Refining a nanobody against a PTS EIIB domain

The target is a PTS EIIB type-2 domain-containing protein: MAQILLGTVTLRIGLWRRCGTSIRKTDRRSDMTERVTKTASDVKLIVFACEAGMGSSLMGANQLKKMVKKAKLGIAVVHRPVGQLADDADVIVVHQGLAKQAREKVPTAAIVPFVLFMNDPSVKQLVATLKAGEPVVSKI

The starting binder, a nanobody numbered sequentially along its chain: DVQLQASGGGSVQAGGSLRLSCVASQNILRFWTIGWYRQVPGSQRERVALIAEDQALYAGSVEGRFTISRDNAKNSIYLQMNNLKPEDSAVYYCRAVSLGSYWGQGTQVTVSS

This is the structural model for those sequences.
Amino acid sequence: MAQILLGTVTLRIGLWRRCGTSIRKTDRRSDMTERVTKTASDVKLIVFACEAGMGSSLMGANQLKKMVKKAKLGIAVVHRPVGQLADDADVIVVHQGLAKQAREKVPTAAIVPFVLFMNDPSVKQLVATLKAGEPVVSKI
Amino acid sequence: DVQLQASGGGSVQAGGSLRLSCVASQNILRFWTIGWYRQVPGSQRERVALIAEDQALYAGSVEGRFTISRDNAKNSIYLQMNNLKPEDSAVYYCRAVSLGSYWGQGTQVTVSS
């Protein structure tokens, strides 16, 4: 995870007149709390993740697969336990109780926590966002 | 431990074709995803093609020109590259993901005008 500080140090103070200052380092920096953002056309693999052995997570993954297929998005949806997540995933749809684990394990993915295994509003919003061609912004 | 051996790179004129191969040391059916990535010096590695659960998916820049495939009997993963353009010049890496993430050593593709 490289810092994006190259070429930013000297010019930012003098260039942004509205701030007019040695802008607070936190204000001008690409910091580690910045949310991962995925361009919709770059999203090819969504991983639905939960604890190993949860049958409800398979049902949730299958519902998401159907939504993606109905929207004709050309995106693959697979199911994996959180312990088996890897950075081949563009978006990780994960139970909220495991969202921090998913973020730590795959910091390059956009994380979409869910609460309900079926008909979750955040999962529905994810599909709507992709259908609209809008960027997917990680929720954590 | 999984090893991936990539080959098939080379130099070709624009409009030409190349076929990349990647041989795995294990049965490729055990992988959850397989793919091809490419990297130009000074840039991050970008995904070109992916197979997940028998779906083949492509970056927009190569769709219609490249085809990812596999041959389970030979434990091999392929990338057929047609109508090559100078911007396709890069080192190409195969990748397989299961419990771990495994990369081939890379094979250079150079497309001249």
């Amino acid at each position: 995870m490289a810092q994006i500080l190259l070429g930013t140090v000297t010019l930012r103070i003098g260039l942004w007149r509205r701030c007019g200052t040695s802008i607070r380092k936190t204000d001008r920096r690409s910091d580690m709390t910045e949310r991962v953002t995925k361009t919709a056309s770059d999203v090819k693999l969504i991983v639905f993740a939960c604890e190993a052995g949860m049958g409800s997570s398979l049902m949730g993954a299958n519902q998401l697969k159907k939504m993606v297929k109905k929207a004709k998005l050309g995106i693959a949806v697979v199911h994996r336990p959180v312990g088996q997540l890897a950075d081949d995933a563009d978006v990780i749809v994960v139970h909220q109780g495991l969202a921090k684990q998913a973020r730590e394990k795959v910091p390059t993915a956009a994380i979409v926590p869910f609460v309900l295994f079926m008909n979750d509003p955040s999962v529905k919003q994810l599909v709507a966002t992709l259908k609209a061609g809008e960027p997917v912004v990680s929720k954590i | 431990d999984v090893q991936l051996q990539a080959s098939g790179g080379g130099s070709v004129q624009a409009g030409g074709s190349l076929r990349l191969s990647c041989v795995a040391s294990q049965n490729i059916l055990r992988f959850w995803t397989i793919g091809w990535y490419r990297q130009v010096p000074g840039s991050q590695r970008e995904r070109v093609a992916l197979i997940a659960e028998d779906q083949a998916l492509y970056a927009g820049s190569v769709e219609g020109r490249f085809t990812i495939s596999r041959d389970n009997a030979k434990n091999s993963i392929y990338l057929q590259m047609n109508n090559l353009k100078p911007e396709d010049s890069a080192v190409y890496y195969c990748r397989a993901v299961s419990l771990g993430s495994y990369w081939g050593q890379g094979t250079q593709v150079t497309v001249s005008s």

All structures and effects here come from comparing computer predictions, and none is measured.

The starting binder is our first template. Its L50 rests against target L45, and its Q55 against target A76, both from CDR2. Which way, if any, would L50->Y with Q55->M move binding? Downward, by prediction, so the template stays. Y50 still meets L45, and M55 spreads across target G74, I75 and A76. The contacts don't explain the loss.

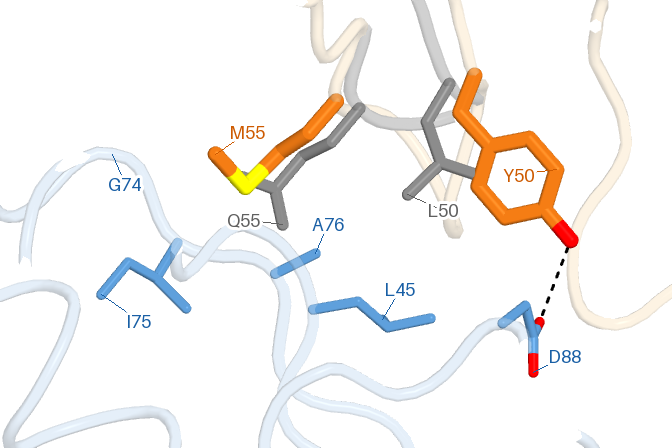
L50->Y and Q55->M near target L45, G74, I75 and A76, with old side chains gray, new ones orange and target residues blue. These views use one predicted model apiece and draw its polar contacts as dashes; the text goes by what most predictions agree on, which may be fewer bonds.

Binder T33, in CDR1, hydrogen-bonds to target D88. Binder E53 pairs with target K65 and touches V78, while R95, in CDR3, pairs with target D87. Would a variant with T33->S, E53->F and R95->L outcompete the template? No, it is predicted to lose badly. It finds no reliable docking position, plausibly because two salt bridges go at once.

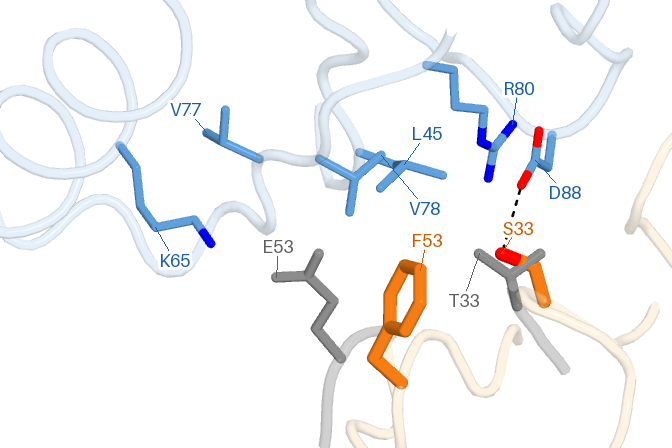
T33->S and E53->F near target K65, V78 and D88.

The next step makes T33->D, Q55->F and L57->I, at binder positions touching target D88, A76, and both K44 and A76, respectively. Is this neutral for binding? No, it is predicted to be very detrimental. The binder's placement becomes uncertain. An aspartate facing D88 could repel it, though the other changes may share the blame.

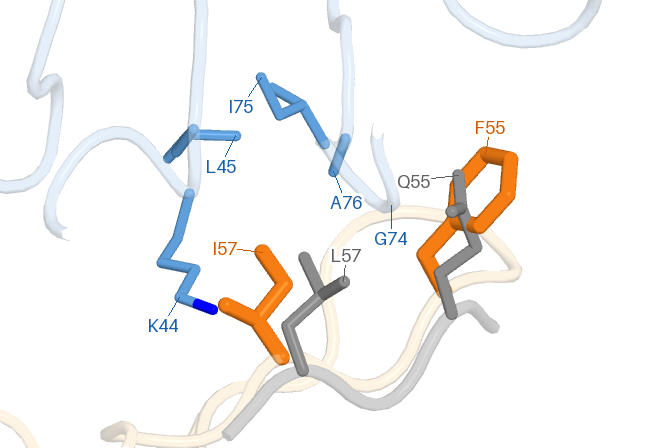
Q55->F and L57->I near target K44, G74, I75 and A76.

Binder L57 lies against target K44 and A76, and binder R95 pairs with target D87. What do you expect L57->F with R95->G to do to complex formation? It is predicted to be strongly disfavored. Again no dependable complex emerges. Glycine cannot make the salt bridge, and phenylalanine may be too bulky.

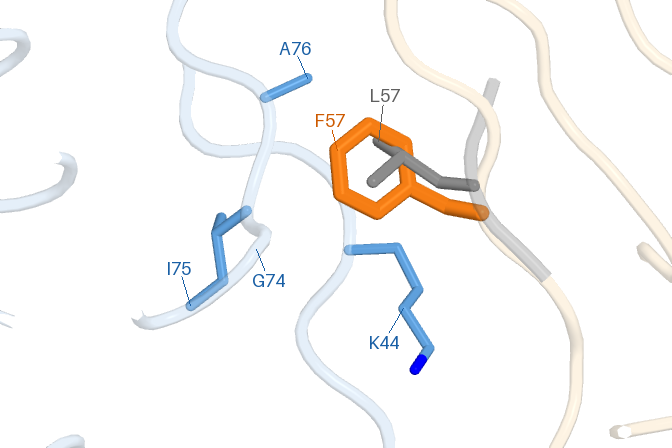
L57->F near target K44, G74, I75 and A76.

Binder W32, in CDR1, leans on target R80 and Q84, and L57 on target K44 and A76. In what direction would W32->L with L57->V move binding? Upward, in the prediction, and this becomes the template. L32 keeps both partners and V57 adds target I75, although binder L99 leaves target Q84. Smaller side chains may let the surfaces settle closer, but neither change is tested alone.

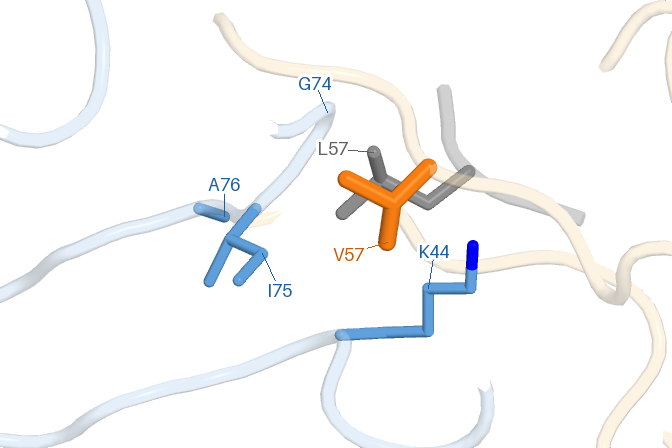
L57->V near target K44, I75 and A76.

Binder Q55 now touches target A76 and hydrogen-bonds to the backbone of V77. The backbone of binder Y58 bonds to target K44, and R95 still pairs with target D87. Could Q55->I, Y58->I and R95->G together beat the template? No, the variant is predicted to fall far behind. It has no convincing bound arrangement, perhaps because the side-chain links to both V77 and D87 are removed.

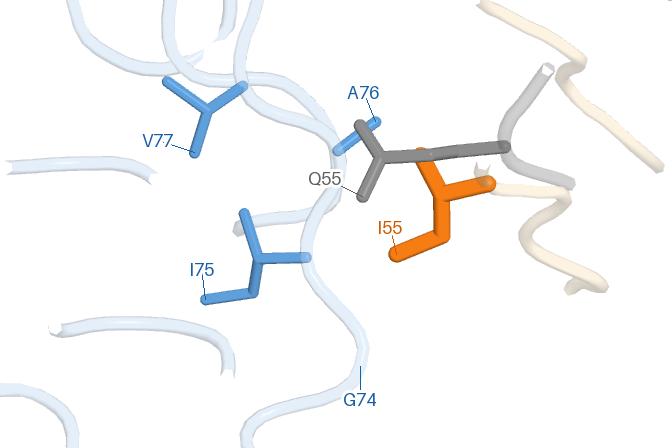
Q55->I near target A76 and V77.

Binder T33 nestles against target D88 and bonds to it, while binder Q55 holds target A76 and V77. Are T33->Q and Q55->V neutral together? No, the predicted harm is large. Q33 keeps D88 and adds a hydrogen bond to target R80, but V55 retains only A76. Binder L50, V57 and Y58 lose their contacts with target L45, I75 and K44, respectively. CDR2 seems to loosen, and L99 regaining target Q84 does not compensate.

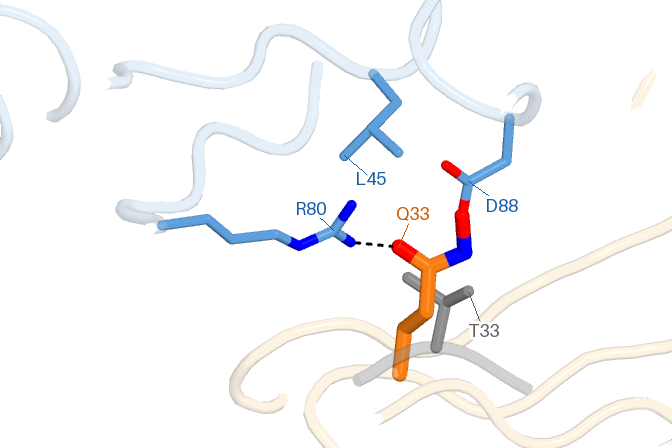
T33->Q near target R80 and D88.

Binder R30 in CDR1 and S98 in CDR3 have no lasting target contact, whereas T33 bonds to target D88. How would R30->D, T33->S and S98->T affect complex formation? It is predicted to be favored, giving a new template. S33 keeps the hydrogen bond, and D30 and T98 stay clear of the target, so contacts leave the gain unexplained. Serine's success here suggests that the earlier failure with T33->S came from its companion changes.

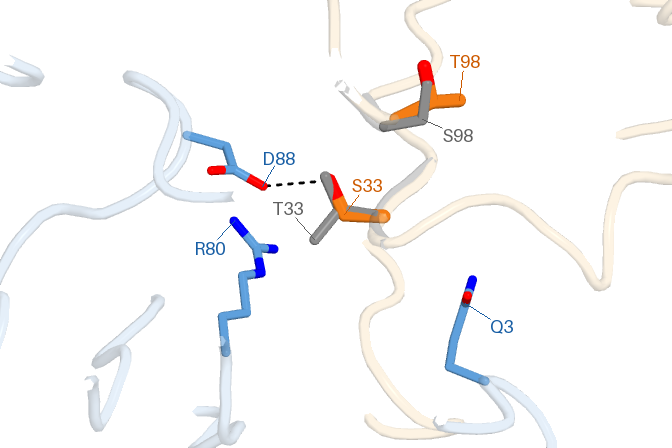
T33->S and S98->T with target R80 and D88, the old binder overlaid on the new pose.

In CDR2, binder A52 only grazes target L45 and V78, and A56 makes no regular contact. Which way would A52->V with A56->G push binding? Neither way; predicted binding stays about level, and the template stands. The binder shifts, V52 settles on V78, and the backbone of binder L32 bonds to target R80, but Q55 loses its bond to target V77. Gains and losses may cancel.

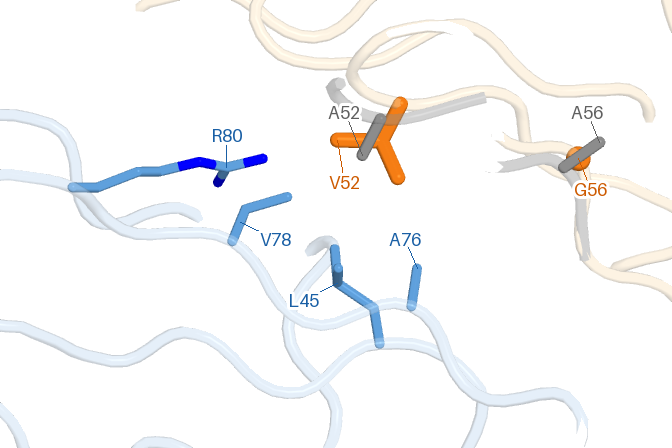
A52->V and A56->G near target L45, A76 and V78.

Binder L32 rests on target R80 and Q84, and binder E53 engages target K65 and V78. Would L32->T with E53->Y outcompete the template? No, the prediction has it losing. T32 bonds to R80 but leaves Q84, and Y53 keeps V78 while trading the salt bridge for a bond to the backbone of target H79. The binder moves, gaining some contacts but giving up those of L50 with target L45, Q55 with V77 and V57 with I75. That disturbance of CDR2 may outweigh the new bonds.

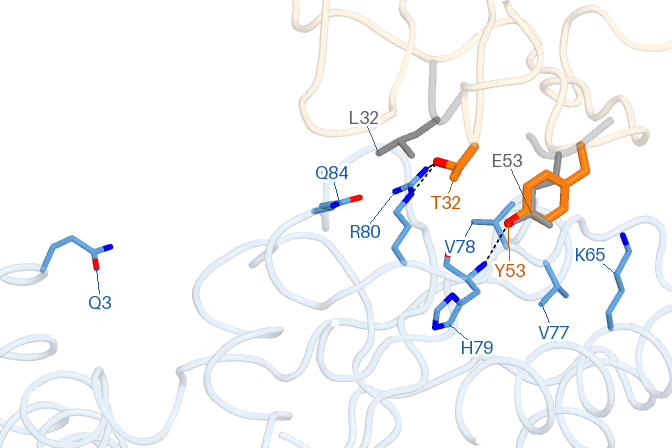
L32->T and E53->Y near target K65, V78, H79, R80 and Q84.

In CDR1, binder L29 has no persistent target partner, and S33 bonds to target D88. Is L29->Y with S33->Y neutral? No, it is expected to be strongly detrimental. Y29 finds no partner, while Y33 keeps the bond and presses on target L45, V78 and A86. The ring probably pushes the binder out of place: it shifts, and L32, E53 and Q55 lose their holds on target Q84, V78 and V77, respectively.

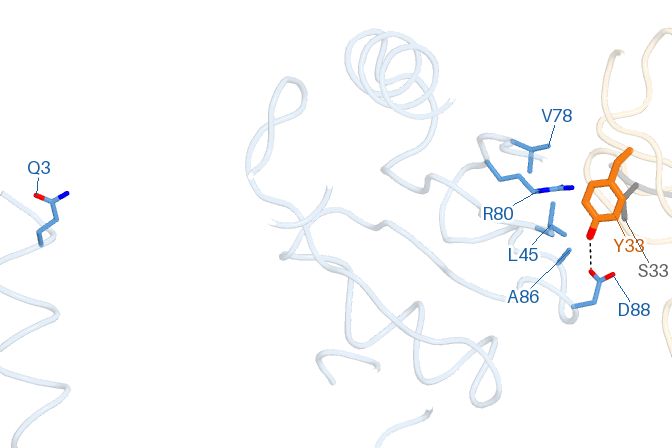
S33->Y near target L45, V78, A86 and D88.

Binder Y58 bonds through its backbone to target K44, and R95 pairs with target D87. What would Y58->K with R95->K do to complex formation? It is predicted to be roughly unaffected, so the template remains. Both links survive a shift that adds bonds from binder R47 to the backbone of target D42 and from binder S101 to D87. Lysine apparently supplies the positive charge that leucine and glycine lacked at 95.

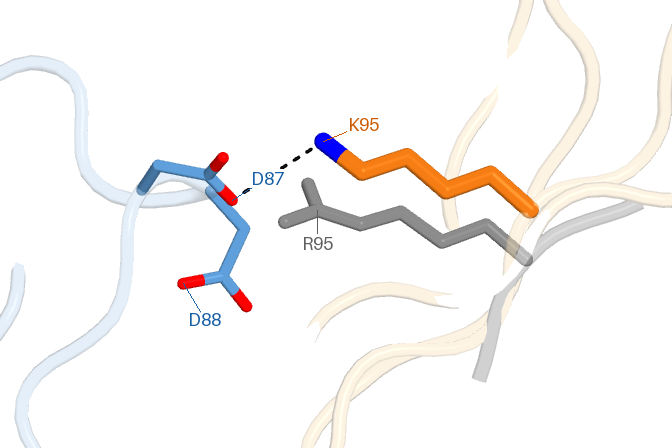
R95->K near target D87 and D88.

Binder S33 bonds to target D88, Y58 bonds to target K44, and L99 just brushes target Q84. Where would S33->T, Y58->S and L99->M take binding? Nowhere much, by prediction, and the template is kept. T33 bonds to both D88 and target R80, S58 preserves the backbone bond, and M99 has no stable contact. Binder Q55 gains target K65 as L50 loses target L45. Either small hydroxyl side chain seems acceptable at 33.

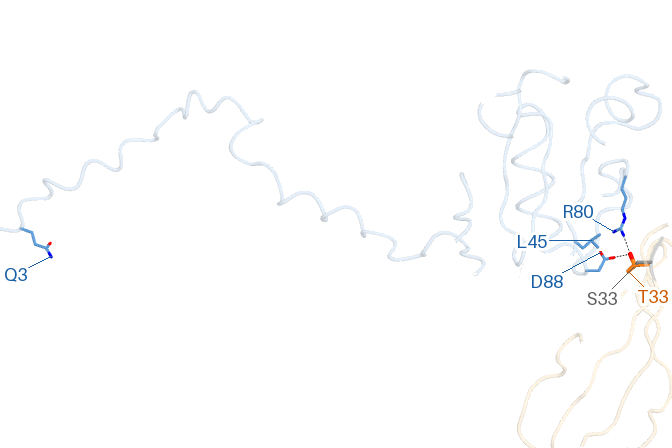
S33->T near target R80 and D88.

Binder L50 touches target L45, and V57 touches target K44, I75 and A76. Would L50->F with V57->A outcompete the template? Yes, it is predicted to, and it takes over as template. F50 spans K44, L45 and A76, while A57 only skims K44, G74 and A76. Alanine may make room for the ring, room that Y50 perhaps lacked beside L57, though the two changes are not separated.

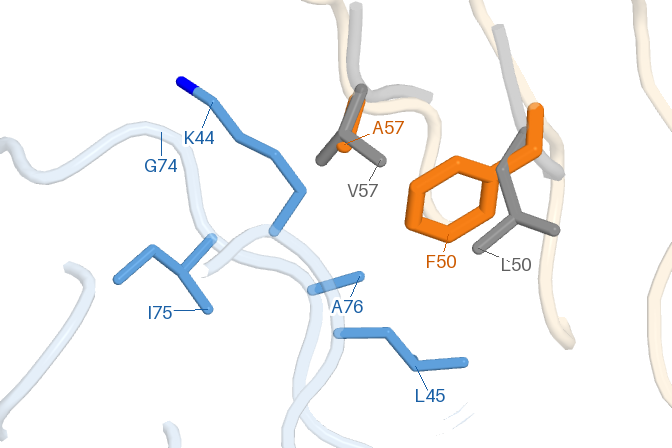
L50->F and V57->A near target K44, L45 and A76.

Binder S33 bonds to target D88 through its hydroxyl, and Y58 to target K44 through its backbone. Is S33->I with Y58->L neutral? No, predicted binding drops sharply. L58 keeps its bond, but I33 touches target L45 and cannot bond to D88. Binder L32 also loses target Q84, and V97 loses D88. Replacing a hydroxyl with hydrocarbon beside a carboxylate is the likelier cause.

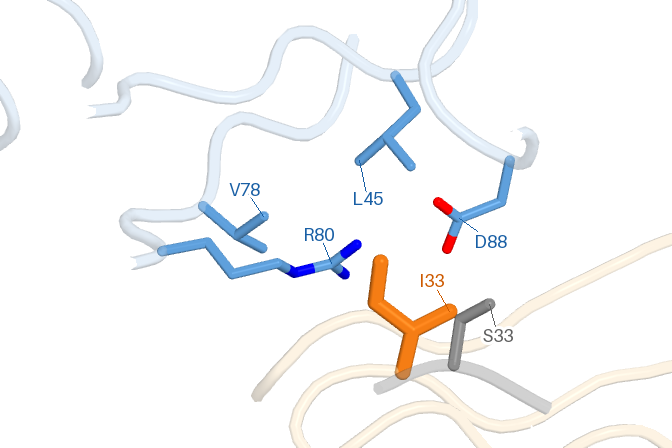
S33->I near target L45 and D88.

The best design carries R30->D, W32->L, T33->S, L50->F, L57->A and S98->T. It is predicted to bind far better than the start, with a confidently modelled interface: DVQLQASGGGSVQAGGSLRLSCVASQNILDFLSIGWYRQVPGSQRERVAFIAEDQAAYAGSVEGRFTISRDNAKNSIYLQMNNLKPEDSAVYYCRAVTLGSYWGQGTQVTVSS

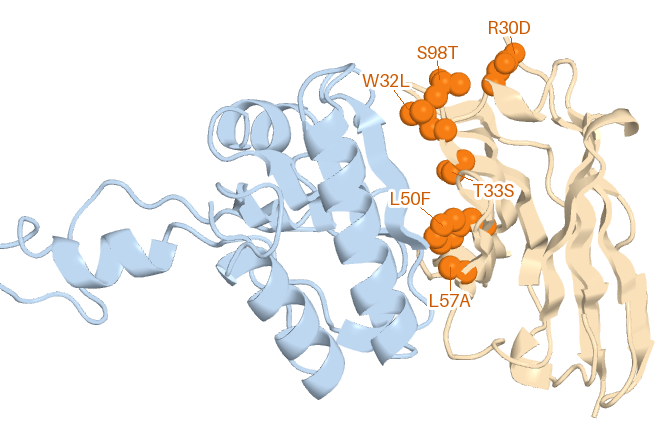
The final complex, with the target pale blue, the binder pale orange and side chains that differ from the start as orange spheres.

The predictions favor polar partners for the target's acidic loop: serine or threonine at binder 33 for D88, arginine or lysine at 95 for D87, and the never-varied framework R47 for D90. Along the target's strands, they favor F50 over L45 and A76 with a small residue at 57, and Q55 bonding to the V77 backbone. Binder L32 suits target R80 and Q84, and E53 rests on target V78, though its salt bridge to K65 is absent from the final model. Position 58 reaches target K44 through its backbone and accepts lysine or serine.

The predictions discourage larger or acidic residues at 33, loss of the positive charge at 95, hydrophobic replacements at 55 and aromatic ones at 53. Since every step combines changes, these are patterns across variants, and no single change is proven responsible.